The target is a bacterial response regulatory domain-containing protein, with the sequence: MSSISSRDDVFLGGVRVLVVDDSGPVRGLMTEILEQYGAAVTTVSSASEALEILAHERPDVLVSDLEMPDKDGYWLIGQIRGLPPWRGGATPAAALTGLTGPEERARILRAGFQYHIEKPVAPRKLAGIVAILAKAQSP

The starting design is an 88-residue helical minibinder: MFERFKRFLKTPKDWREFKEFLEEERKKFANSGKKEKEAKFSLMWFFFELVVESDSLSEEEKKEIFKELLEVKDFSEVLKLFRKYRAR

Structure prediction before any mutation:
């Protein structure tokens, strides 16, 4: 009955995560990591889908790639932050990005993300950032 | 990169040293721009960490899993292998 388990101090049971990335492999990766830590994961392949799902599912945490065709992650977070909080406008969010300099990191924060996650994703770091973001909504 | 990874798996003597190796290899992938390769690396890393750090797997079971991991070629193969062992 034993499962492969991480050594941990991270638990995401009850946390609902919306993951946005146009890459099937990235969506699969994120699902496997976050579900191992107990999260409920919904993945979508575009920013437009993400807005629709956010309205209906009201996820606790958003993780969005910045680089997507048509509407990128900056467009997405801009639309979300334009919503009132009760429609998801305050949903805690992390950006998935390649290695960036201080200018791009500042842009990410100004756009409305609270964290960024550099690719290739470090599995424990991803789970830890999601846990921090989920707790930020706790009263 | 995968050849160094495969060679290290065949002669592991200190799993903490291997974690350090993975962190150094991640840095080399930075800004690769190839989402599938980055995802494959991260999933292999995650799988390896779970297996190495498992208290429930025997050393023989860990060796068998690592043998299978050495033969995977792309993300879909790593994912299939990961799901196989996650379901047990």
């Amino acid at each position: 009955m034993s499962s492969i388990s991480s050594r941990d101090d991270v638990f995401l049971g009850g946390v609902r995560v919306l993951v946005v990335d146009d890459s099937g492999p990235v969506r699969g990766l994120m699902t496997e990591i976050l579900e191992q830590y107990g999260a409920a994961v919904t993945t979508v392949s575009s920013a437009s889908e993400a807005l629709e799902i956010l309205a209906h599912e009201r996820p606790d945490v958003l993780v969005s790639d910045l680089e997507m065709p048509d509407k990128d992650g900056y467009w997405l977070i801009g639309q979300i932050r334009g919503l009132p909080p009760w429609r998801g406008g305050a949903t805690p969010a992390a950006a998935l990005t390649g290695l960036t300099g201080p200018e791009e990191r500042a842009r990410i924060l100004r756009a409305g993300f609270q964290y960024h996650i550099e690719k290739p994703v470090a599995p424990r770091k991803l789970a830890g950032i999601v846990a921090i973001l989920a707790k930020a909504q706790s009263p | 990169m995968f050849e160094r990874f495969k060679r290290f798996l065949k002669t592991p003597k200190d799993w903490r040293e291997f974690k350090e190796f993975l962190e150094e290899e991640r840095k080399k992938f930075a800004n690769s721009g190839k989402k599938e390769k980055e995802a494959k690396f991260s999933l292999m890393w995650f799988f390896f960490e779970l297996v190495v750090e498992s208290d429930s797997l025997s050393e023989e079971e860990k060796k068998e899993i690592f043998k299978e991991l050495l033969e995977v070629k792309d993300f879909s193969e790593v994912l299939k292998l990961f799901r196989k062992y996650r379901a047990r």

The site has several chemically distinct parts. Target residues P25, V26, L29 and I33 form a hydrophobic strip, met by binder helices 3 and 5. At one end of it lies an acidic cluster of D21, D22 and D65, and along its edge sits another acid, E32. On the other side, the target's loop from K119 to A122 leads into P123 and R124, facing binder helices 2 and 3.

Each mutant is made from the best design so far, called the parent, and compared with it. All structures and changes in binding are computed predictions, not measurements.

## Mutant 1: E36->W

Binder E36, in helix 3, rests against the target's P25. Tryptophan here is predicted to be strongly deleterious, and the mutant has no reliable binding pose. The indole ring may be too bulky for a spot where the helix runs so close to the target.

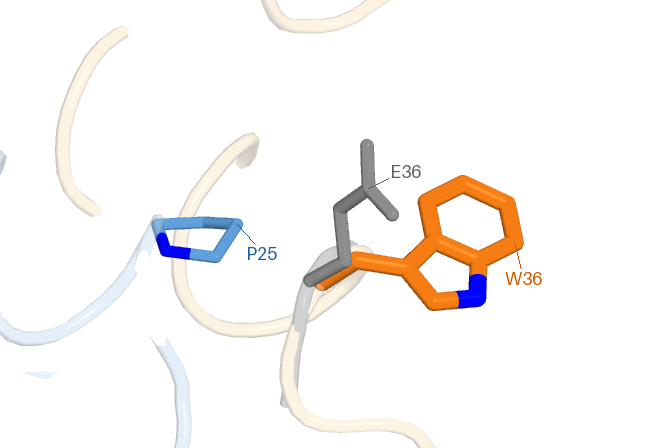
E36->W beside target P25, with the old side chain in gray, the new one in orange and target residues in blue. Dashes in these pictures mark polar contacts in a single prediction; a bond that most other predictions lack is treated as absent in the text.

## Mutant 2: E38->D

Further along helix 3, E38 touches target P120. Shortening it to aspartate is predicted to be deleterious. D38 makes no steady contact, and binder F29, A30 and S42 lose their packing against target P120, L99 and V121, respectively. Since the charge is unchanged, the likely cause is aspartate's shorter reach or its lower tendency to form a helix.

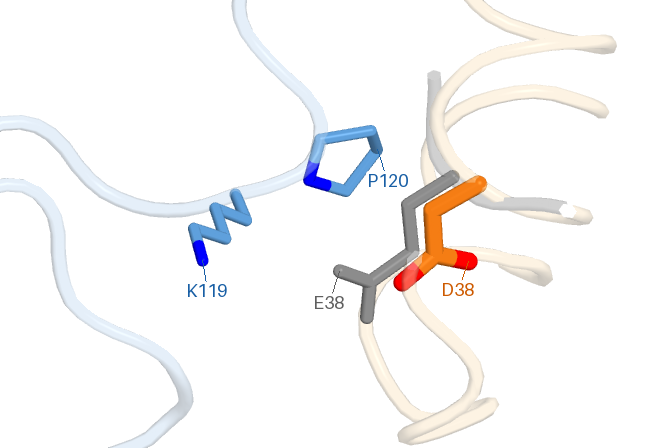
E38->D with target K119 and P120.

## Mutant 3: F47->R

F47 belongs to binder helix 3 but has no lasting contact with the target. The prediction for arginine is strongly deleterious, with no dependable placement of the binder. Interface contacts do not explain this. The phenylalanine may support the binder's own hydrophobic core, where a charge would be costly.

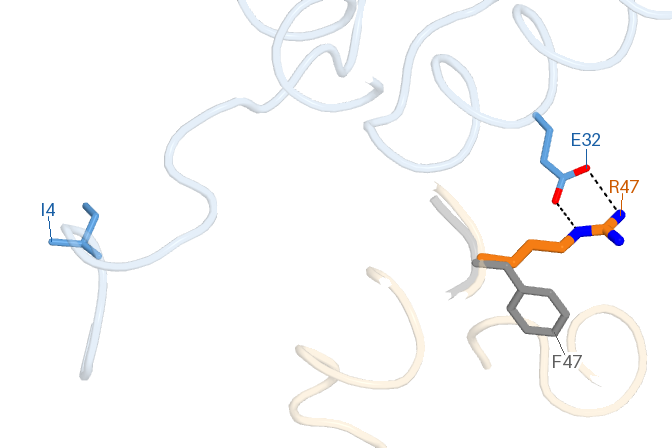
F47->R with target I4 and E32.

## Mutant 4: R83->N

In binder helix 5, R83 lies against target E32 and forms a salt bridge with it. Asparagine is predicted to be highly deleterious, and no convincing complex emerges. A short, uncharged amide probably cannot replace either the reach of arginine or its attraction to the carboxylate.

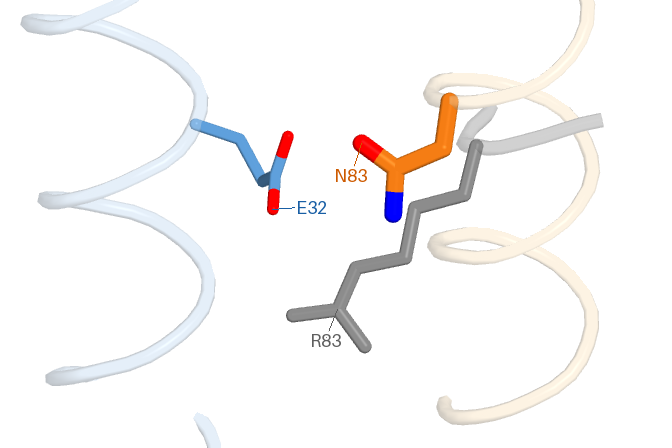
R83->N with target E32.

## Mutant 5: K35->N

Binder K35 extends from helix 3 to form salt bridges with target D21, D22 and D65. It also touches the target's S23 and V26, hydrogen bonds to the backbone of E67, and sits near the like charge of K119.

This mutation is predicted to be strongly deleterious, leaving the binding pose uncertain. Clustered carboxylates are hard to shield from water without a countercharge, which lysine presumably supplies and asparagine cannot.

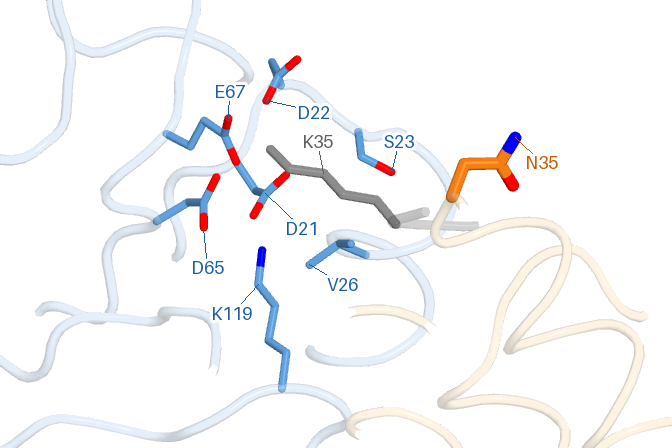
K35->N overlaid on the parent's pose, with target D21, D22, S23, V26, D65, E67 and K119.

## Mutant 6: R86->Y

R86, in the binder's C-terminal tail, also forms a salt bridge with target E32. Replacing it with tyrosine is predicted to be deleterious. Y86 only grazes target Q36, so the missing charge pair is the likely cost. The penalty is smaller than at position 83, perhaps because a flexible tail contributes less than a helix.

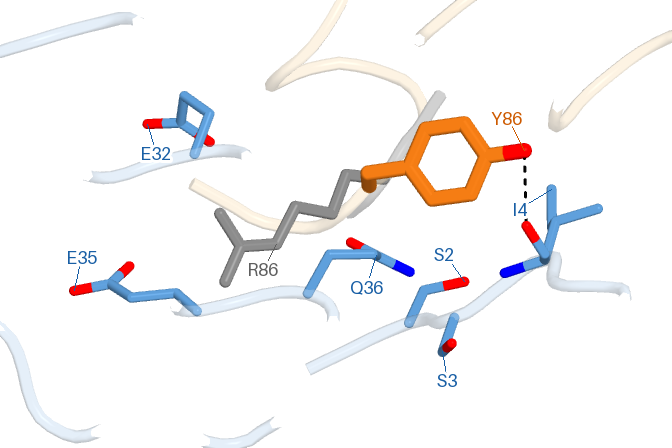
R86->Y with target S2, S3, I4, E32, E35 and Q36.

## Mutant 7: S54->H

S54 sits in the loop after binder helix 3 and just brushes target S3. Histidine is predicted to be beneficial, and this mutant becomes the parent.

H54 itself has no steady target contact, and the differences appear in binder helix 2. R26 gains a hydrogen bond to the backbone of target V121, while K27 and A30 settle against target P120. F29 leaves that proline, and the A30 packing and N31 hydrogen bond to target L99 disappear. The benefit may be indirect, although the contacts do not show how it arises.

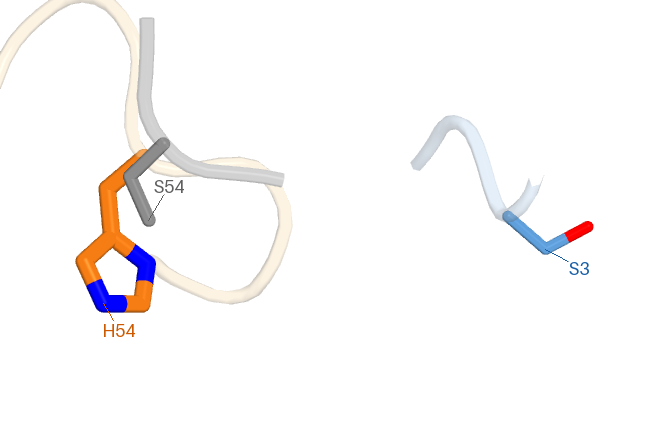
S54->H with target S3.

## Mutant 8: D55->W and L79->K

Binder D55 is a loop residue with no steady target contact, and L79 in helix 5 leans on target E32. Together, the mutations are predicted to be strongly deleterious. The binder cannot be placed reliably, even though lysine seems a natural partner for glutamate. A bulky ring in the loop, the loss of leucine's packing, or both could be responsible.

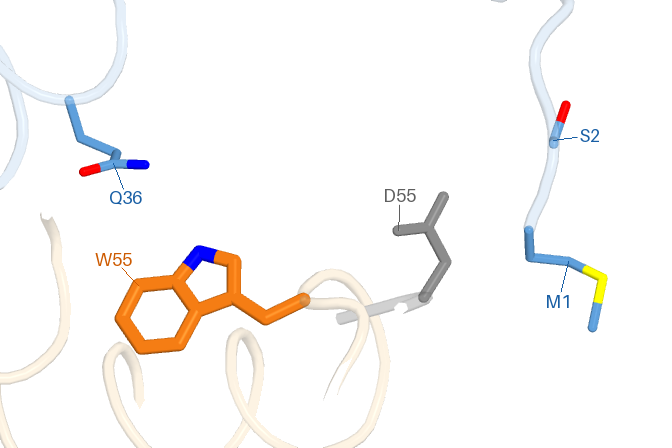
D55->W overlaid on the parent's pose, with target M1, S2 and Q36.

## Mutant 9: E38->M

In the current parent, binder E38 makes only glancing contact with target K119 and P120. Methionine is predicted to be highly deleterious and yields no well-defined pose. Such light contacts do not account for so large an effect, though this parent may depend on a negative charge near the target's K119.

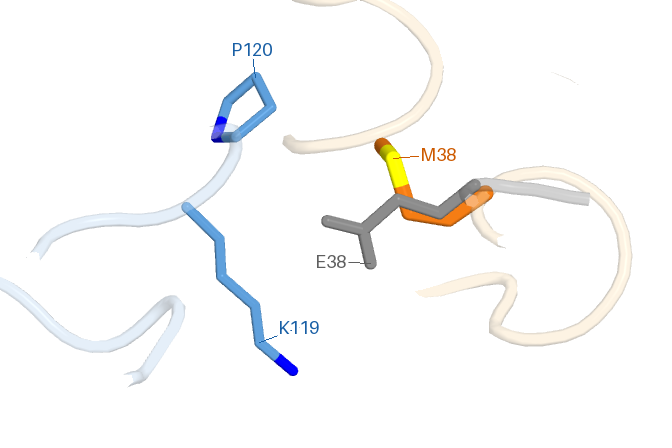
E38->M overlaid on the parent's pose, with target K119 and P120.

## Mutant 10: R26->E and K35->R

Binder R26 touches target P120 and hydrogen bonds to the backbone of V121, while binder K35 occupies the acidic cluster. A strongly deleterious effect is predicted for the pair, with no trustworthy pose. Arginine keeps the charge at position 35, but its broad guanidinium group may fit poorly where lysine's compact tip sits. The charge reversal at position 26 could equally be to blame.

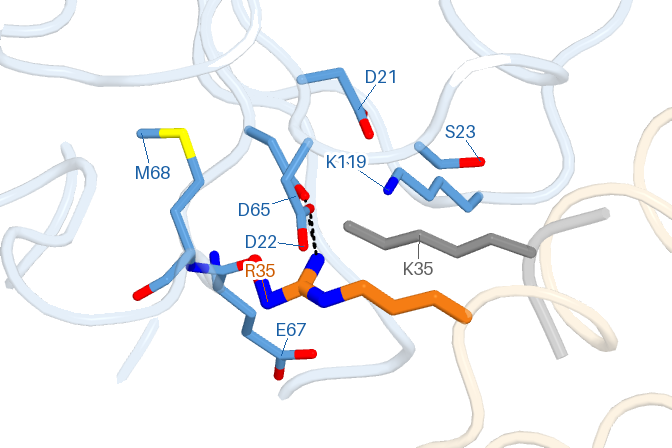
K35->R with target D21, D22, S23, D65, E67, M68 and K119.

## Mutant 11: F82->L

F82, in binder helix 5, lies against target E32. The change to leucine is predicted to be strongly deleterious.

L82 still touches that glutamate, but the binder shifts. Its R26 trades the hydrogen bond to target V121 for a salt bridge with target E118. Binder F29 replaces K27 and A30 on target P120, and A30 returns to target L99. The aromatic ring may help set the position of the helices in a way the smaller leucine cannot.

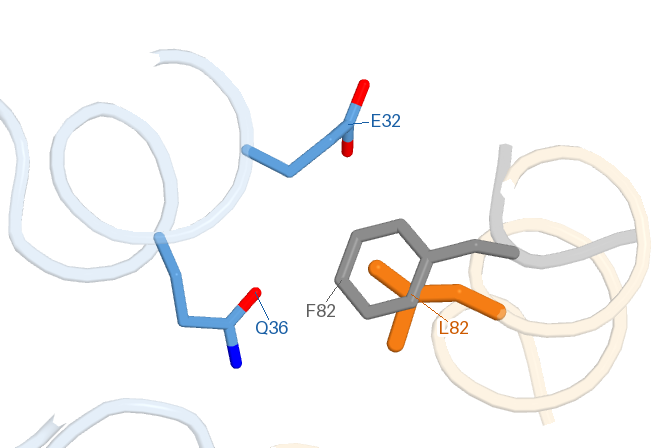
F82->L with target E32 and Q36.

## Mutant 12: A30->P

A30, near the end of binder helix 2, nestles against target K119 and P120. Proline is predicted to be deleterious.

P30 has no steady contact, and the pose moves. Binder F29 and F41 meet target P120 as K27 leaves it, and R26 switches its hydrogen bond from the backbone of target V121 to that of P120. Binder R83 also loses its packing against target E32. Proline lacks a backbone amide hydrogen, so it probably distorts this turn of the helix.

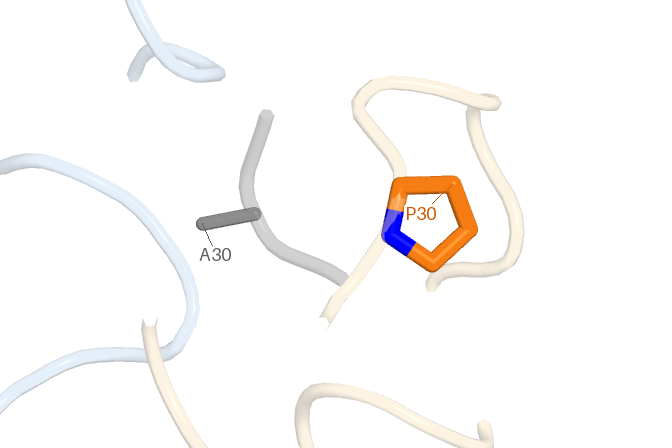
A30->P, with the parent binder overlaid on the mutant's pose and no target residue close enough to draw.

## Mutant 13: K27->R

K27 in binder helix 2 contacts target P120. Arginine is predicted to be neutral, so the parent keeps its lysine. R27 touches the same proline, suggesting that either long side chain can provide this packing.

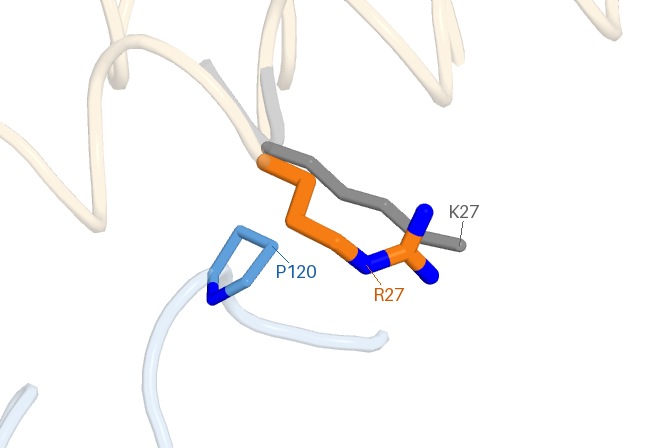
K27->R with target P120.

## Mutant 14: R26->A

Binder R26 lies on target P120 and donates a hydrogen bond to the backbone of V121. Trimming it to alanine is predicted to be beneficial, and the mutation is carried forward.

A26 keeps the proline contact without the hydrogen bond, and the binder repositions. Its E38 gains a salt bridge with target K119, and W45 moves from target P123 to P120 and A122. Binder A30 and F46 lose contact with target P120 and Y37, respectively. A small, helix-favoring residue may let the binder sit more comfortably against the target loop, outweighing the lost hydrogen bond.

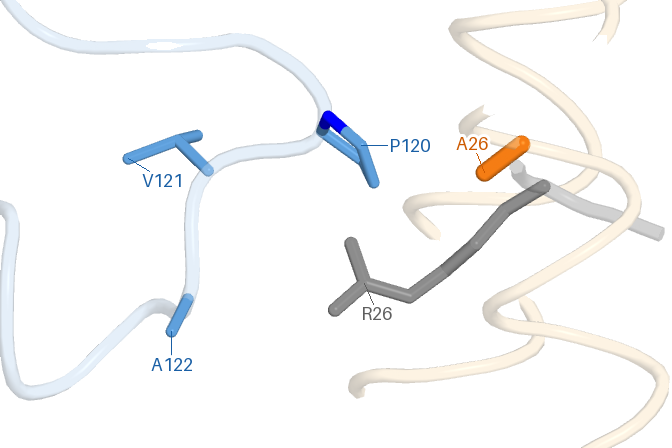
R26->A with target P120, V121 and A122.

## Mutant 15: K35->Q and L43->M

Both positions are in binder helix 3, where K35 pairs with the acidic cluster and L43 covers target L29. The combination is predicted to be deleterious.

Q35 touches target S23 and hydrogen bonds to K119, but has no salt bridges to the aspartates. M43 reaches target L29 and E32. Among other changes, binder E38 loses its salt bridge with target K119. The lost charge at position 35 is the likeliest cause, in line with K35->N, although the effect of methionine cannot be separated out.

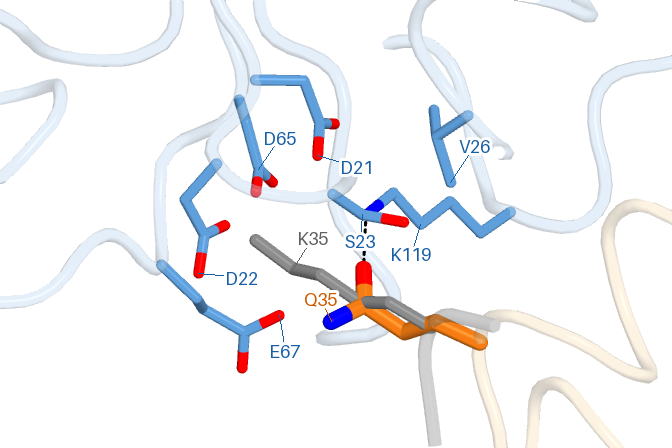
K35->Q with target D21, D22, S23, V26, D65, E67 and K119.

## Mutant 16: E77->D and L79->R

In binder helix 5, E77 has no steady target contact and L79 rests on target E32. This pair is predicted to be beneficial, and both mutations pass into the parent.

R79 lies along target G28 and E32 and forms a salt bridge with the latter, while D77 stays out of the interface. Binder L43, W45 and F46 gain contact with target E32, P123 and Y37, respectively. The salt bridge from E38 to target K119 is lost, as is the contact of W45 with target P120.

Arginine plausibly helps by adding a complementary charge while preserving packing, but neither mutation is tested alone. Lysine at this position was part of a strongly deleterious pair, so positive charge here is no guarantee.

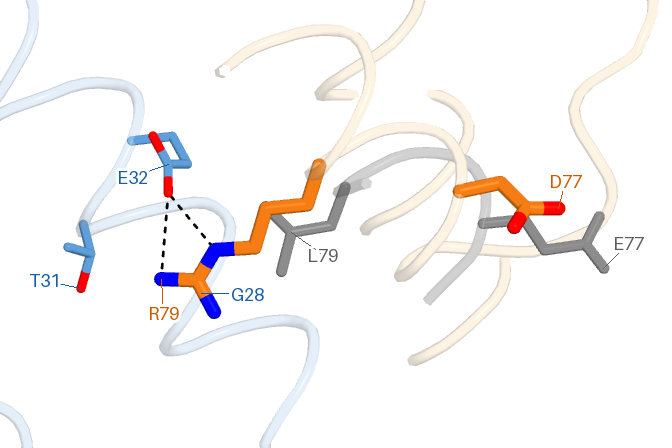
L79->R and E77->D with target G28, T31 and E32.

## Mutant 17: D55->P

Binder loop residue D55 now lightly touches target S3. The prediction for proline is neutral, and the parent is unchanged. P55 makes no steady contact. A loop at the edge of the interface probably accommodates proline more easily than the helix at position 30 does.

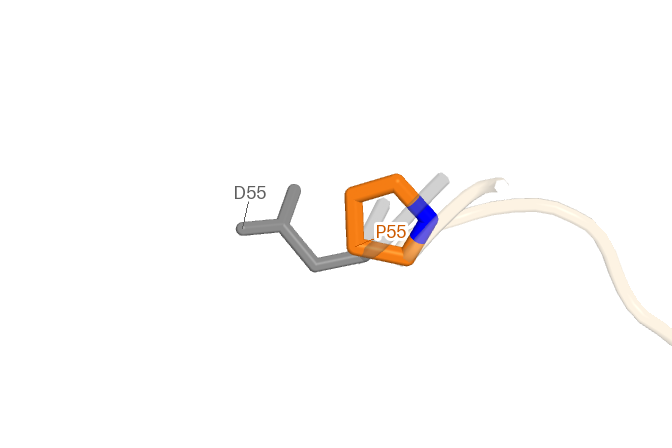
D55->P, with no target residue close enough to draw.

## Mutant 18: E38->M and E53->D

Binder E38 skims target K119 and P120, while E53, at the end of helix 3, forms salt bridges with target R7 and R124. Taken together, the mutations are predicted to be neutral, and neither is kept.

M38 now fits against target K119 and P120, whereas D53 loses the salt bridges. Binder W45 and F46 also lose contact with target A122 and Y37, respectively. New packing may offset the lost charge pairs, or both may matter little. E38->M alone was predicted to be highly deleterious in an earlier parent, so its effect appears to depend on the surrounding sequence.

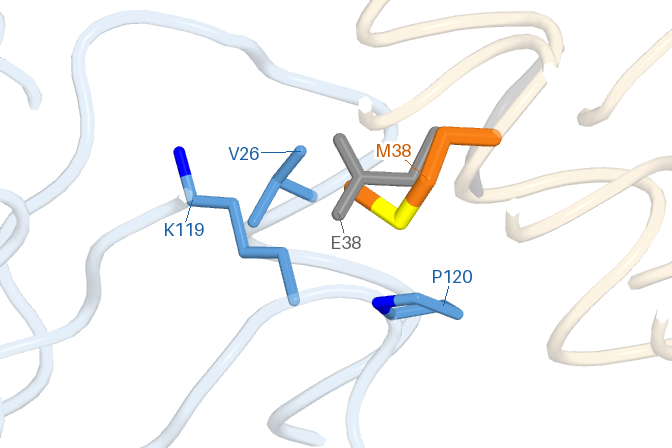
E38->M with target V26, K119 and P120.

## The resulting design

The best design overall is mutant 16: MFERFKRFLKTPKDWREFKEFLEEEAKKFANSGKKEKEAKFSLMWFFFELVVEHDSLSEEEKKEIFKELLEVKDFSDVRKLFRKYRAR

It carries R26->A, S54->H, E77->D and L79->R. Relative to the starting design, this set is predicted to be strongly beneficial, and the interface is modelled with confidence.

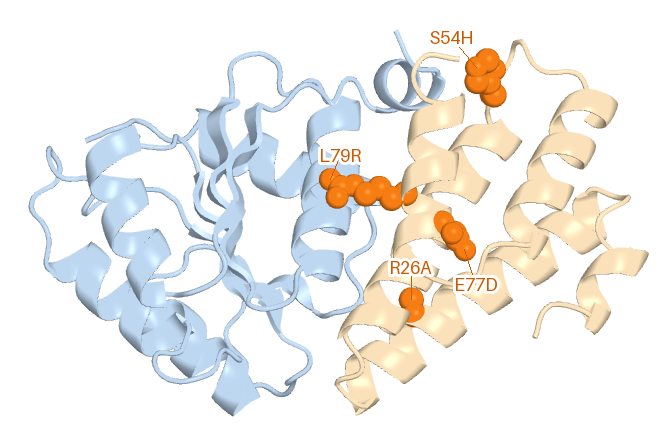
The whole final complex, with the target in pale blue, the binder in pale orange and the side chains that differ from the start as orange spheres.

## What this target wants from a binder

The predictions favor positive charge at the target's acidic patches. Lysine at binder position 35 serves target D21, D22 and D65, and every mutant that replaces it fares worse. Around target E32, the favored arrangement is arginine at binder positions 79, 83 and 86, with phenylalanine at 82. R86 also reaches target E35.

Between these patches, binder A39, L43 and F75 cover the hydrophobic strip around target L29, while W45 and F46 meet the region of target P123. These nonpolar residues recur in the modelled interfaces, though none is tested alone. Facing target P120, the predictions favor alanine at binder positions 26 and 30 and accept lysine or arginine at 27. They also favor histidine at 54, without a direct contact to explain it.

The changes to avoid are removing the positive charge at 35, 83 or 86, putting a bulky ring at 36 or proline at 30, shrinking F82, and placing a charge at 47. Glutamate is the safest choice at position 38, where any replacement needs to be judged in the design that will carry it.